# Substitutions in an antibody Fv against a GP-PDE domain-containing protein

The target, from an Enterobacterales GP-PDE domain-containing protein: MTTRLGCVSIHLNHKLLDAARVASLKQAGLHILVYTVNKPQRAAELLRWGVDCICTDAIDVIGPNFQP

The starting Fv: VH: QVQLQESGPGLVKPSETLSLTCTVSGGSISSGGSSWGWIRQPPGKGLEWIGSIFSGGSTQYNPSLKSRVTISVDTSKNQFSLKMNSMTAADTAVYYCARGKGSFIYTRGGYGHSGPFYWGQGTLVTVSS VL: QSALTQPPSVSGAPGQRVAISCTGSSANIGFGGRVHWYQQLPRTAPKLLIYGNNKRPSGVPDRFSGSQSGTSASLVITGLQPEDEADYFCQSFDFSLFAQVFGTGTKVTVL

Numbering is sequential along each chain. Binder residues carry HC (heavy chain) or LC (light chain), and unprefixed residues are the target's. All structures and binding effects were computed, not measured, and may be mistaken.

The site centred on the target strand from Cys53 to Thr56, the following loop residues through Phe66, and helical Leu47. CDR-H3 paired with that strand through backbone hydrogen bonds. CDR-H2 lay against Pro64, while the LC loops reached the target's N-terminal region. Each round altered the incumbent, the best design so far.

## Round 1: HC S55V and HC Y106L

Once HC S55V and HC Y106L were made, the binder was predicted to grip more loosely than the starting design. HC Ser55 had no stable contact, but HC Tyr106 had rested against Leu47, Ile62 and Phe66, hydrogen-bonding to the Phe66 backbone and pairing main chains with Ile54. Leucine lacks both ring and hydroxyl, a plausible cause, although the variant could not be placed reliably and neither substitution was isolated.

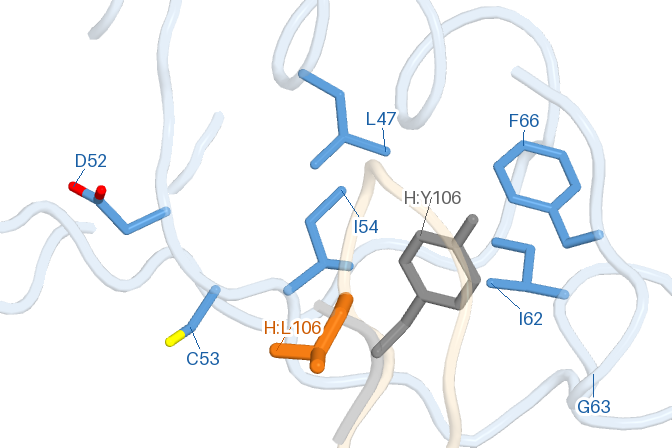
HC Y106L overlaid on the earlier pose near Leu47, Ile62 and Phe66, with the old side chain gray, the new orange and target residues blue. These views use one predicted model apiece and draw its polar contacts as dashes; a bond that most other predictions lack is treated as absent in the text.

## Round 2: HC S103P

In the event of HC S103P, predicted affinity decreased. Serine in this CDR-H3 position had hydrogen-bonded to Asp57. Proline cannot donate such a bond and restricts the backbone, but the modelled complex was too uncertain to show whether either mattered.

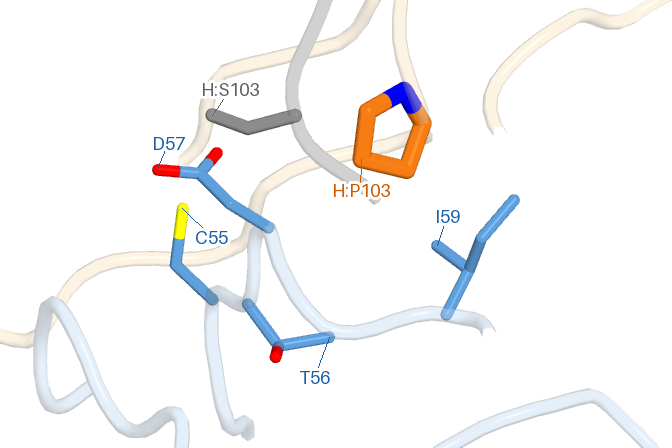
HC S103P overlaid on the earlier pose beside Thr56 and Asp57.

## Round 3: HC Y111E and LC F98N

With HC Y111E and LC F98N, the binder's computed hold loosened. HC Tyr111 had covered Gly63 and Pro64 and hydrogen-bonded to the Ile62 backbone, while LC Phe98 had touched Thr2. No dependable pose emerged. Trading aromatic rings for smaller polar groups may have cost packing at either place.

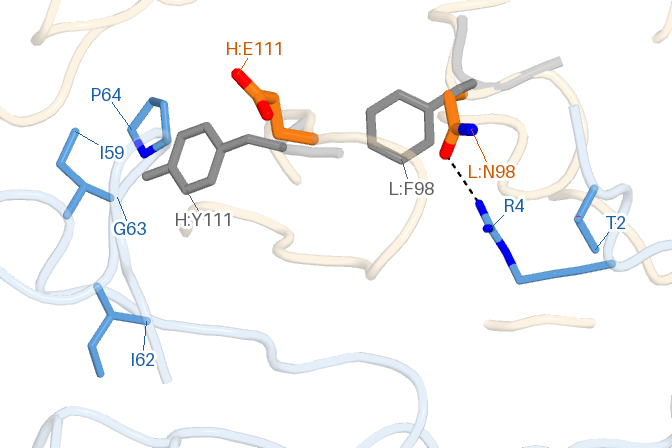
HC Y111E and LC F98N with Thr2, Ile62, Gly63 and Pro64.

## Round 4: HC Y106V

Once HC Y106V was made alone, the expected grip was weaker than the incumbent's. The binding mode became uncertain. Short and branched, valine probably could not span Leu47, Ile62 and Phe66 as tyrosine had, and it offered no hydroxyl.

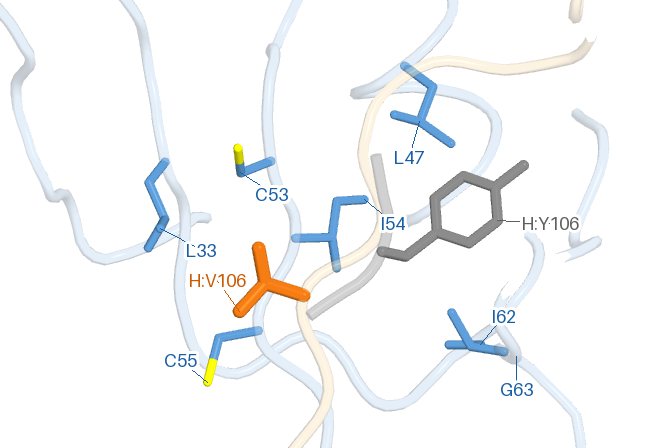
HC Y106V near Leu47, Ile54 and Ile62.

## Round 5: HC S114T

In the event of HC S114T, predicted affinity increased, and the variant became the incumbent. Neither serine nor threonine made lasting target contact, but HC Tyr111 gained packing against Ile59 and Ile62. The added methyl group may have acted indirectly, by shaping CDR-H3.

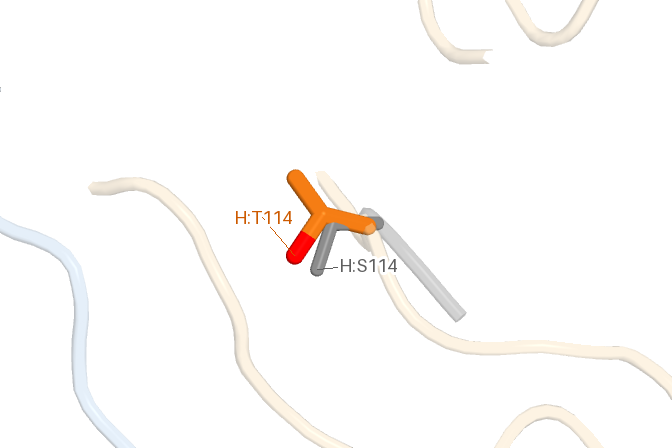
HC S114T, with no target residue close enough to be drawn.

## Round 6: HC F104W and LC F95I

With HC F104W and LC F95I, the modelled hold loosened greatly. HC Phe104 had paired its backbone with Thr56 and leaned on Ile59, whereas LC Phe95 only grazed Met1, Thr3 and Leu33. Tryptophan may have been too bulky beside the strand, but no reliable placement was found, and the LC substitution could have contributed.

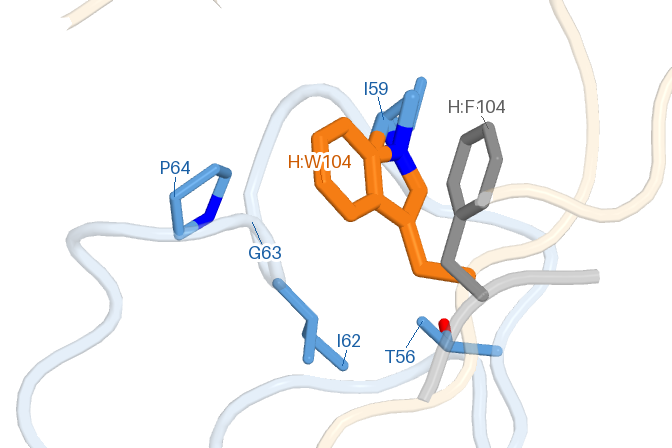
HC F104W near Thr56 and Ile59.

## Round 7: HC S58G

Once HC S58G was made, the binder was expected to grip about as tightly as the incumbent, which was retained. Serine's packing on Pro64 dwindled to a glancing contact. Elsewhere, HC Ser103 lost its hydrogen bond to Asp57, and the LC Phe31 backbone gained one to Ser9. These changes were apparently minor or offsetting.

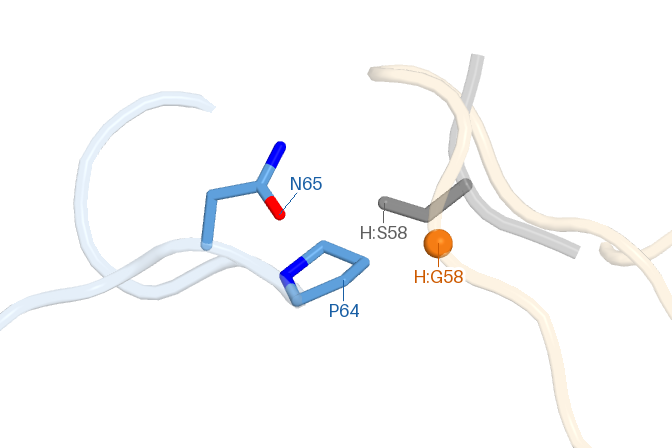
HC S58G beside Pro64 and Asn65.

## Round 8: LC F31I and LC G32P

In the event of LC F31I and LC G32P, computed affinity rose, and both were carried forward. LC Phe31 had packed against Ser9, His31 and Cys53, with a backbone hydrogen bond to His11; isoleucine simply rested on His11. LC Gly32 had brushed His11, whereas proline made no steady contact. HC Tyr111 also lost its packing on Ile59 and Ile62. The contacts did not explain the gain, though proline may have stiffened CDR-L1.

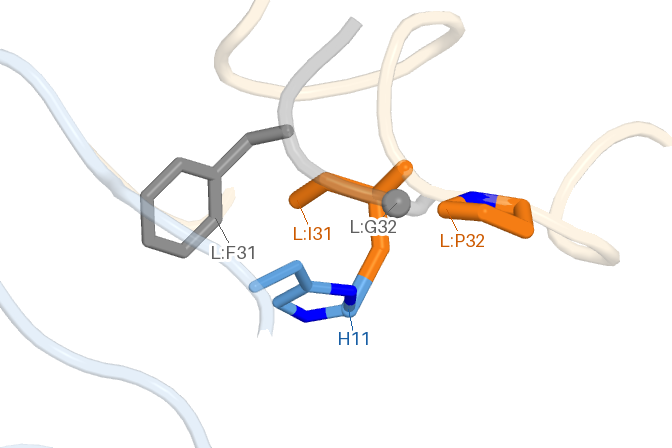
LC F31I and LC G32P beside His11, with the old binder overlaid on the new pose.

## Round 9: HC G32F and HC Y106F

With HC G32F and HC Y106F, the predicted hold weakened sharply. In CDR-H1, HC Phe32 lay against Ile59, Asp60 and Pro64, where glycine had only skimmed Ile59. HC Phe106 kept the Ile54 pairing and packed on Gly63 and Phe66, but lost Leu47, Ile62 and the hydrogen bond to Phe66. HC Tyr111 lost its Ile62 hydrogen bond and Gly63 contact. The missing hydroxyl, crowding by the added ring, or both could have unseated CDR-H3.

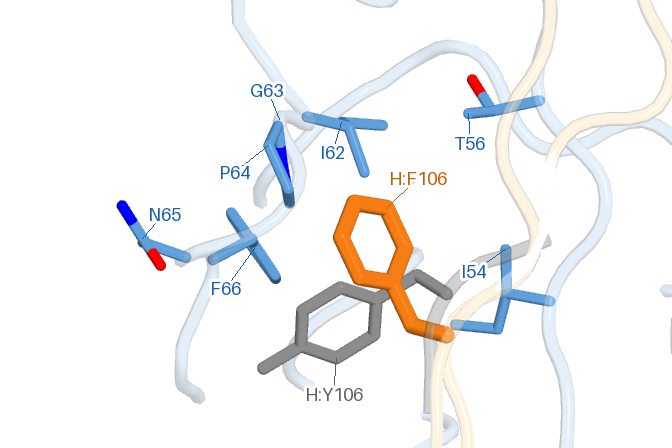
HC Y106F among Ile54, Gly63 and Phe66.

## Round 10: HC Y106M and LC P32D

Once HC Y106M and LC P32D were made, the expected grip was far looser than the incumbent's. The complex could not be modelled confidently. Methionine is hydrophobic, but cannot reproduce tyrosine's flat ring or its hydrogen bond to Phe66. LC Pro32 had no stable contact to lose, although aspartate might have altered its loop.

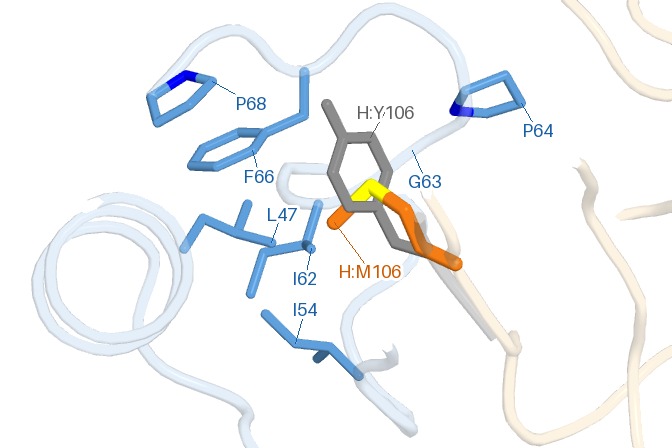
HC Y106M near Leu47, Ile62 and Phe66.

## Round 11: HC Y106R and LC I31Y

In the event of HC Y106R and LC I31Y, predicted affinity fell steeply. Arginine brought charge to a position that had faced nonpolar Leu47, Ile62 and Phe66, and a larger ring replaced the isoleucine against His11. The charge seemed the likelier liability, but no trustworthy pose supported that inference.

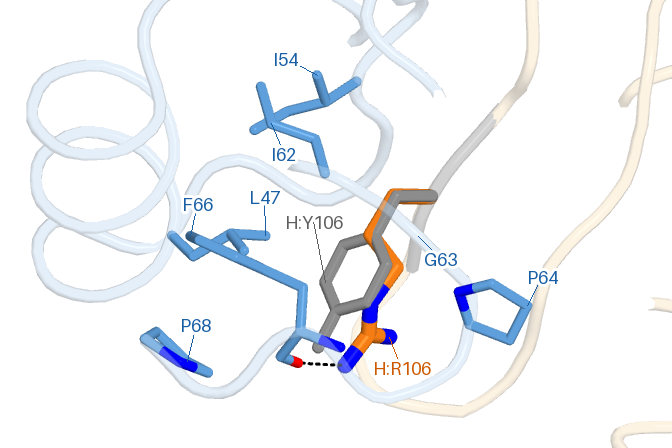
HC Y106R near Leu47, Ile62 and Phe66.

## Round 12: HC F104H and HC Y106E

With HC F104H and HC Y106E, the computed hold loosened severely. Both strand-pairing residues became more polar, and the binder's placement was unresolved. Histidine probably suited Ile59 less well than phenylalanine, while glutamate would be costly to bury beside Leu47 and Ile62.

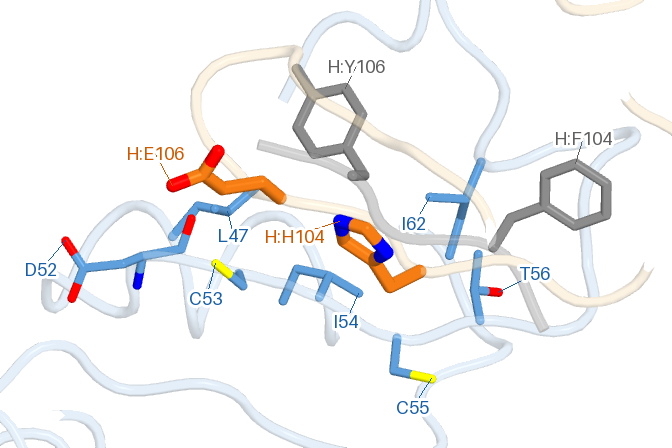
HC F104H and HC Y106E overlaid on the earlier pose along Ile54, Cys55 and Thr56.

## Round 13: HC F104D and LC I31Q

Once HC F104D and LC I31Q were made, the binder was predicted to grip much more loosely. Polar side chains replaced the hydrophobic ones against Ile59 and His11, and no convincing arrangement resulted. Aspartate seemed a poor partner for Ile59, though its effect was not separated from glutamine's.

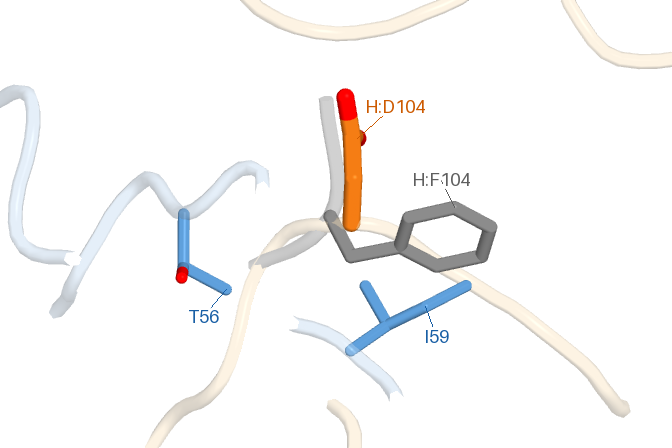
HC F104D beside Thr56 and Ile59.

## Round 14: HC G33F

In the event of HC G33F, expected affinity decreased. Phenylalanine packed against Ile59, which glycine had scarcely reached, so the contacts did not account for the loss. CDR-H1 may have needed glycine's small size or backbone freedom.

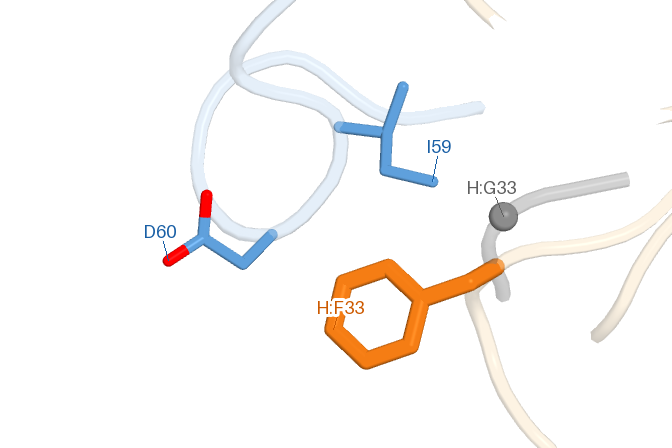
HC G33F beside Ile59 and Asp60.

## Round 15: HC S103P and HC F104Y

With HC S103P and HC F104Y, the predicted hold tightened greatly, and the variant replaced the incumbent. Proline gave up serine's hydrogen bond to Asp57 and lightly touched Cys55, Thr56 and Asp57. HC Tyr104 preserved the Thr56 pairing and Ile59 packing. HC Ile105 now packed on Cys55, and HC Tyr111 regained its packing on Ile59 and Ile62, suggesting a better-seated loop.

HC S103P alone had lowered predicted affinity in round 2. Its effect may depend on the neighbouring tyrosine or on the substitutions adopted since, or tyrosine may have outweighed its cost. HC F104Y was not tried alone.

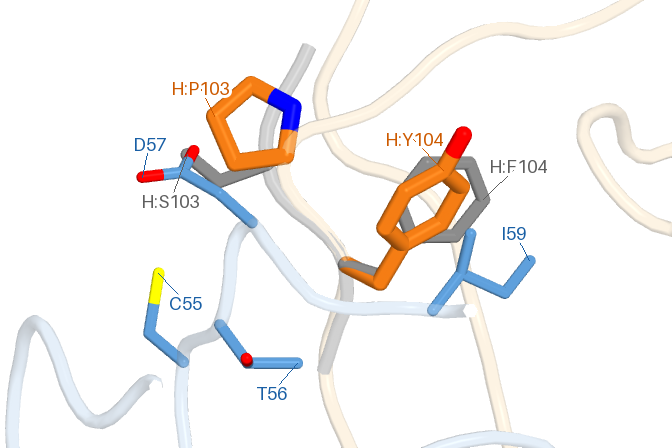
HC S103P and HC F104Y with Cys55, Thr56, Asp57 and Ile59.

## Round 16: HC Y111T

Once HC Y111T was made, the modelled grip was far weaker than the incumbent's. Threonine reached only Pro64, forfeiting tyrosine's packing on Ile59, Ile62 and Gly63 and its hydrogen bond to the Ile62 backbone. New contacts of HC Pro103 with Cys55 and HC Tyr106 with Gly63 did not compensate. Threonine's hydroxyl apparently could not stand in for the reach and surface of tyrosine.

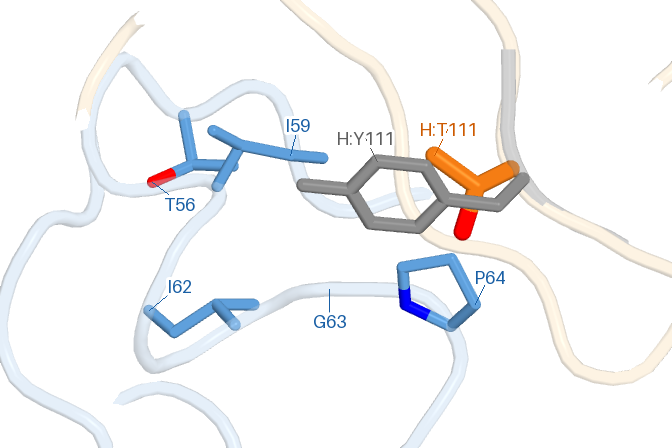
HC Y111T with Ile59, Ile62, Gly63 and Pro64.

## The final design

The best design was that of round 15, carrying HC S103P, HC F104Y, HC S114T, LC F31I and LC G32P. Its interface was modelled confidently, and its predicted binding was far stronger than at the start.

Its sequence: VH: QVQLQESGPGLVKPSETLSLTCTVSGGSISSGGSSWGWIRQPPGKGLEWIGSIFSGGSTQYNPSLKSRVTISVDTSKNQFSLKMNSMTAADTAVYYCARGKGPYIYTRGGYGHTGPFYWGQGTLVTVSS VL: QSALTQPPSVSGAPGQRVAISCTGSSANIGIPGRVHWYQQLPRTAPKLLIYGNNKRPSGVPDRFSGSQSGTSASLVITGLQPEDEADYFCQSFDFSLFAQVFGTGTKVTVL

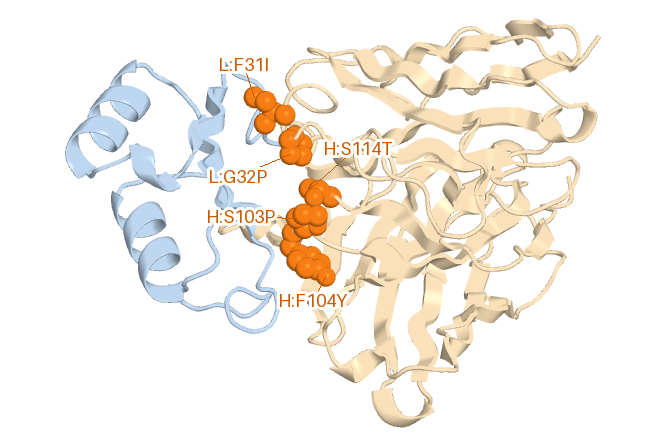
The whole final complex, with the target pale blue, the binder pale orange and the side chains that differ from the start as orange spheres.

## What the target wants from a binder

The predictions favored a CDR-H3 that paired its backbone with Ile54 and Thr56 and laid aromatic rings over the adjacent nonpolar surface. Tyrosine suited HC 106, against Leu47, Ile62 and Phe66, and HC 111, across Ile59, Ile62, Gly63 and Pro64, each combining packing with a hydrogen bond to the target backbone. HC 104 favored phenylalanine or tyrosine against Ile59, with the best result coming from tyrosine preceded by HC Pro103.

HC Phe54 on Pro64, HC Ile105 on Cys55, HC Thr107 on Cys53 and HC Arg108 at the Leu47 backbone supported this core, but were never varied. Away from it, the predictions favored HC Thr114 and the combination of LC Ile31 with LC Pro32.

They argued against shortening HC Tyr106 or HC Tyr111 and against adding bulk at HC 33. Evidence from paired substitutions also discouraged charge at HC 104, 106 or 111, tryptophan or histidine at HC 104, and a ring at HC 32. Additional contacts alone did not ensure tighter predicted binding.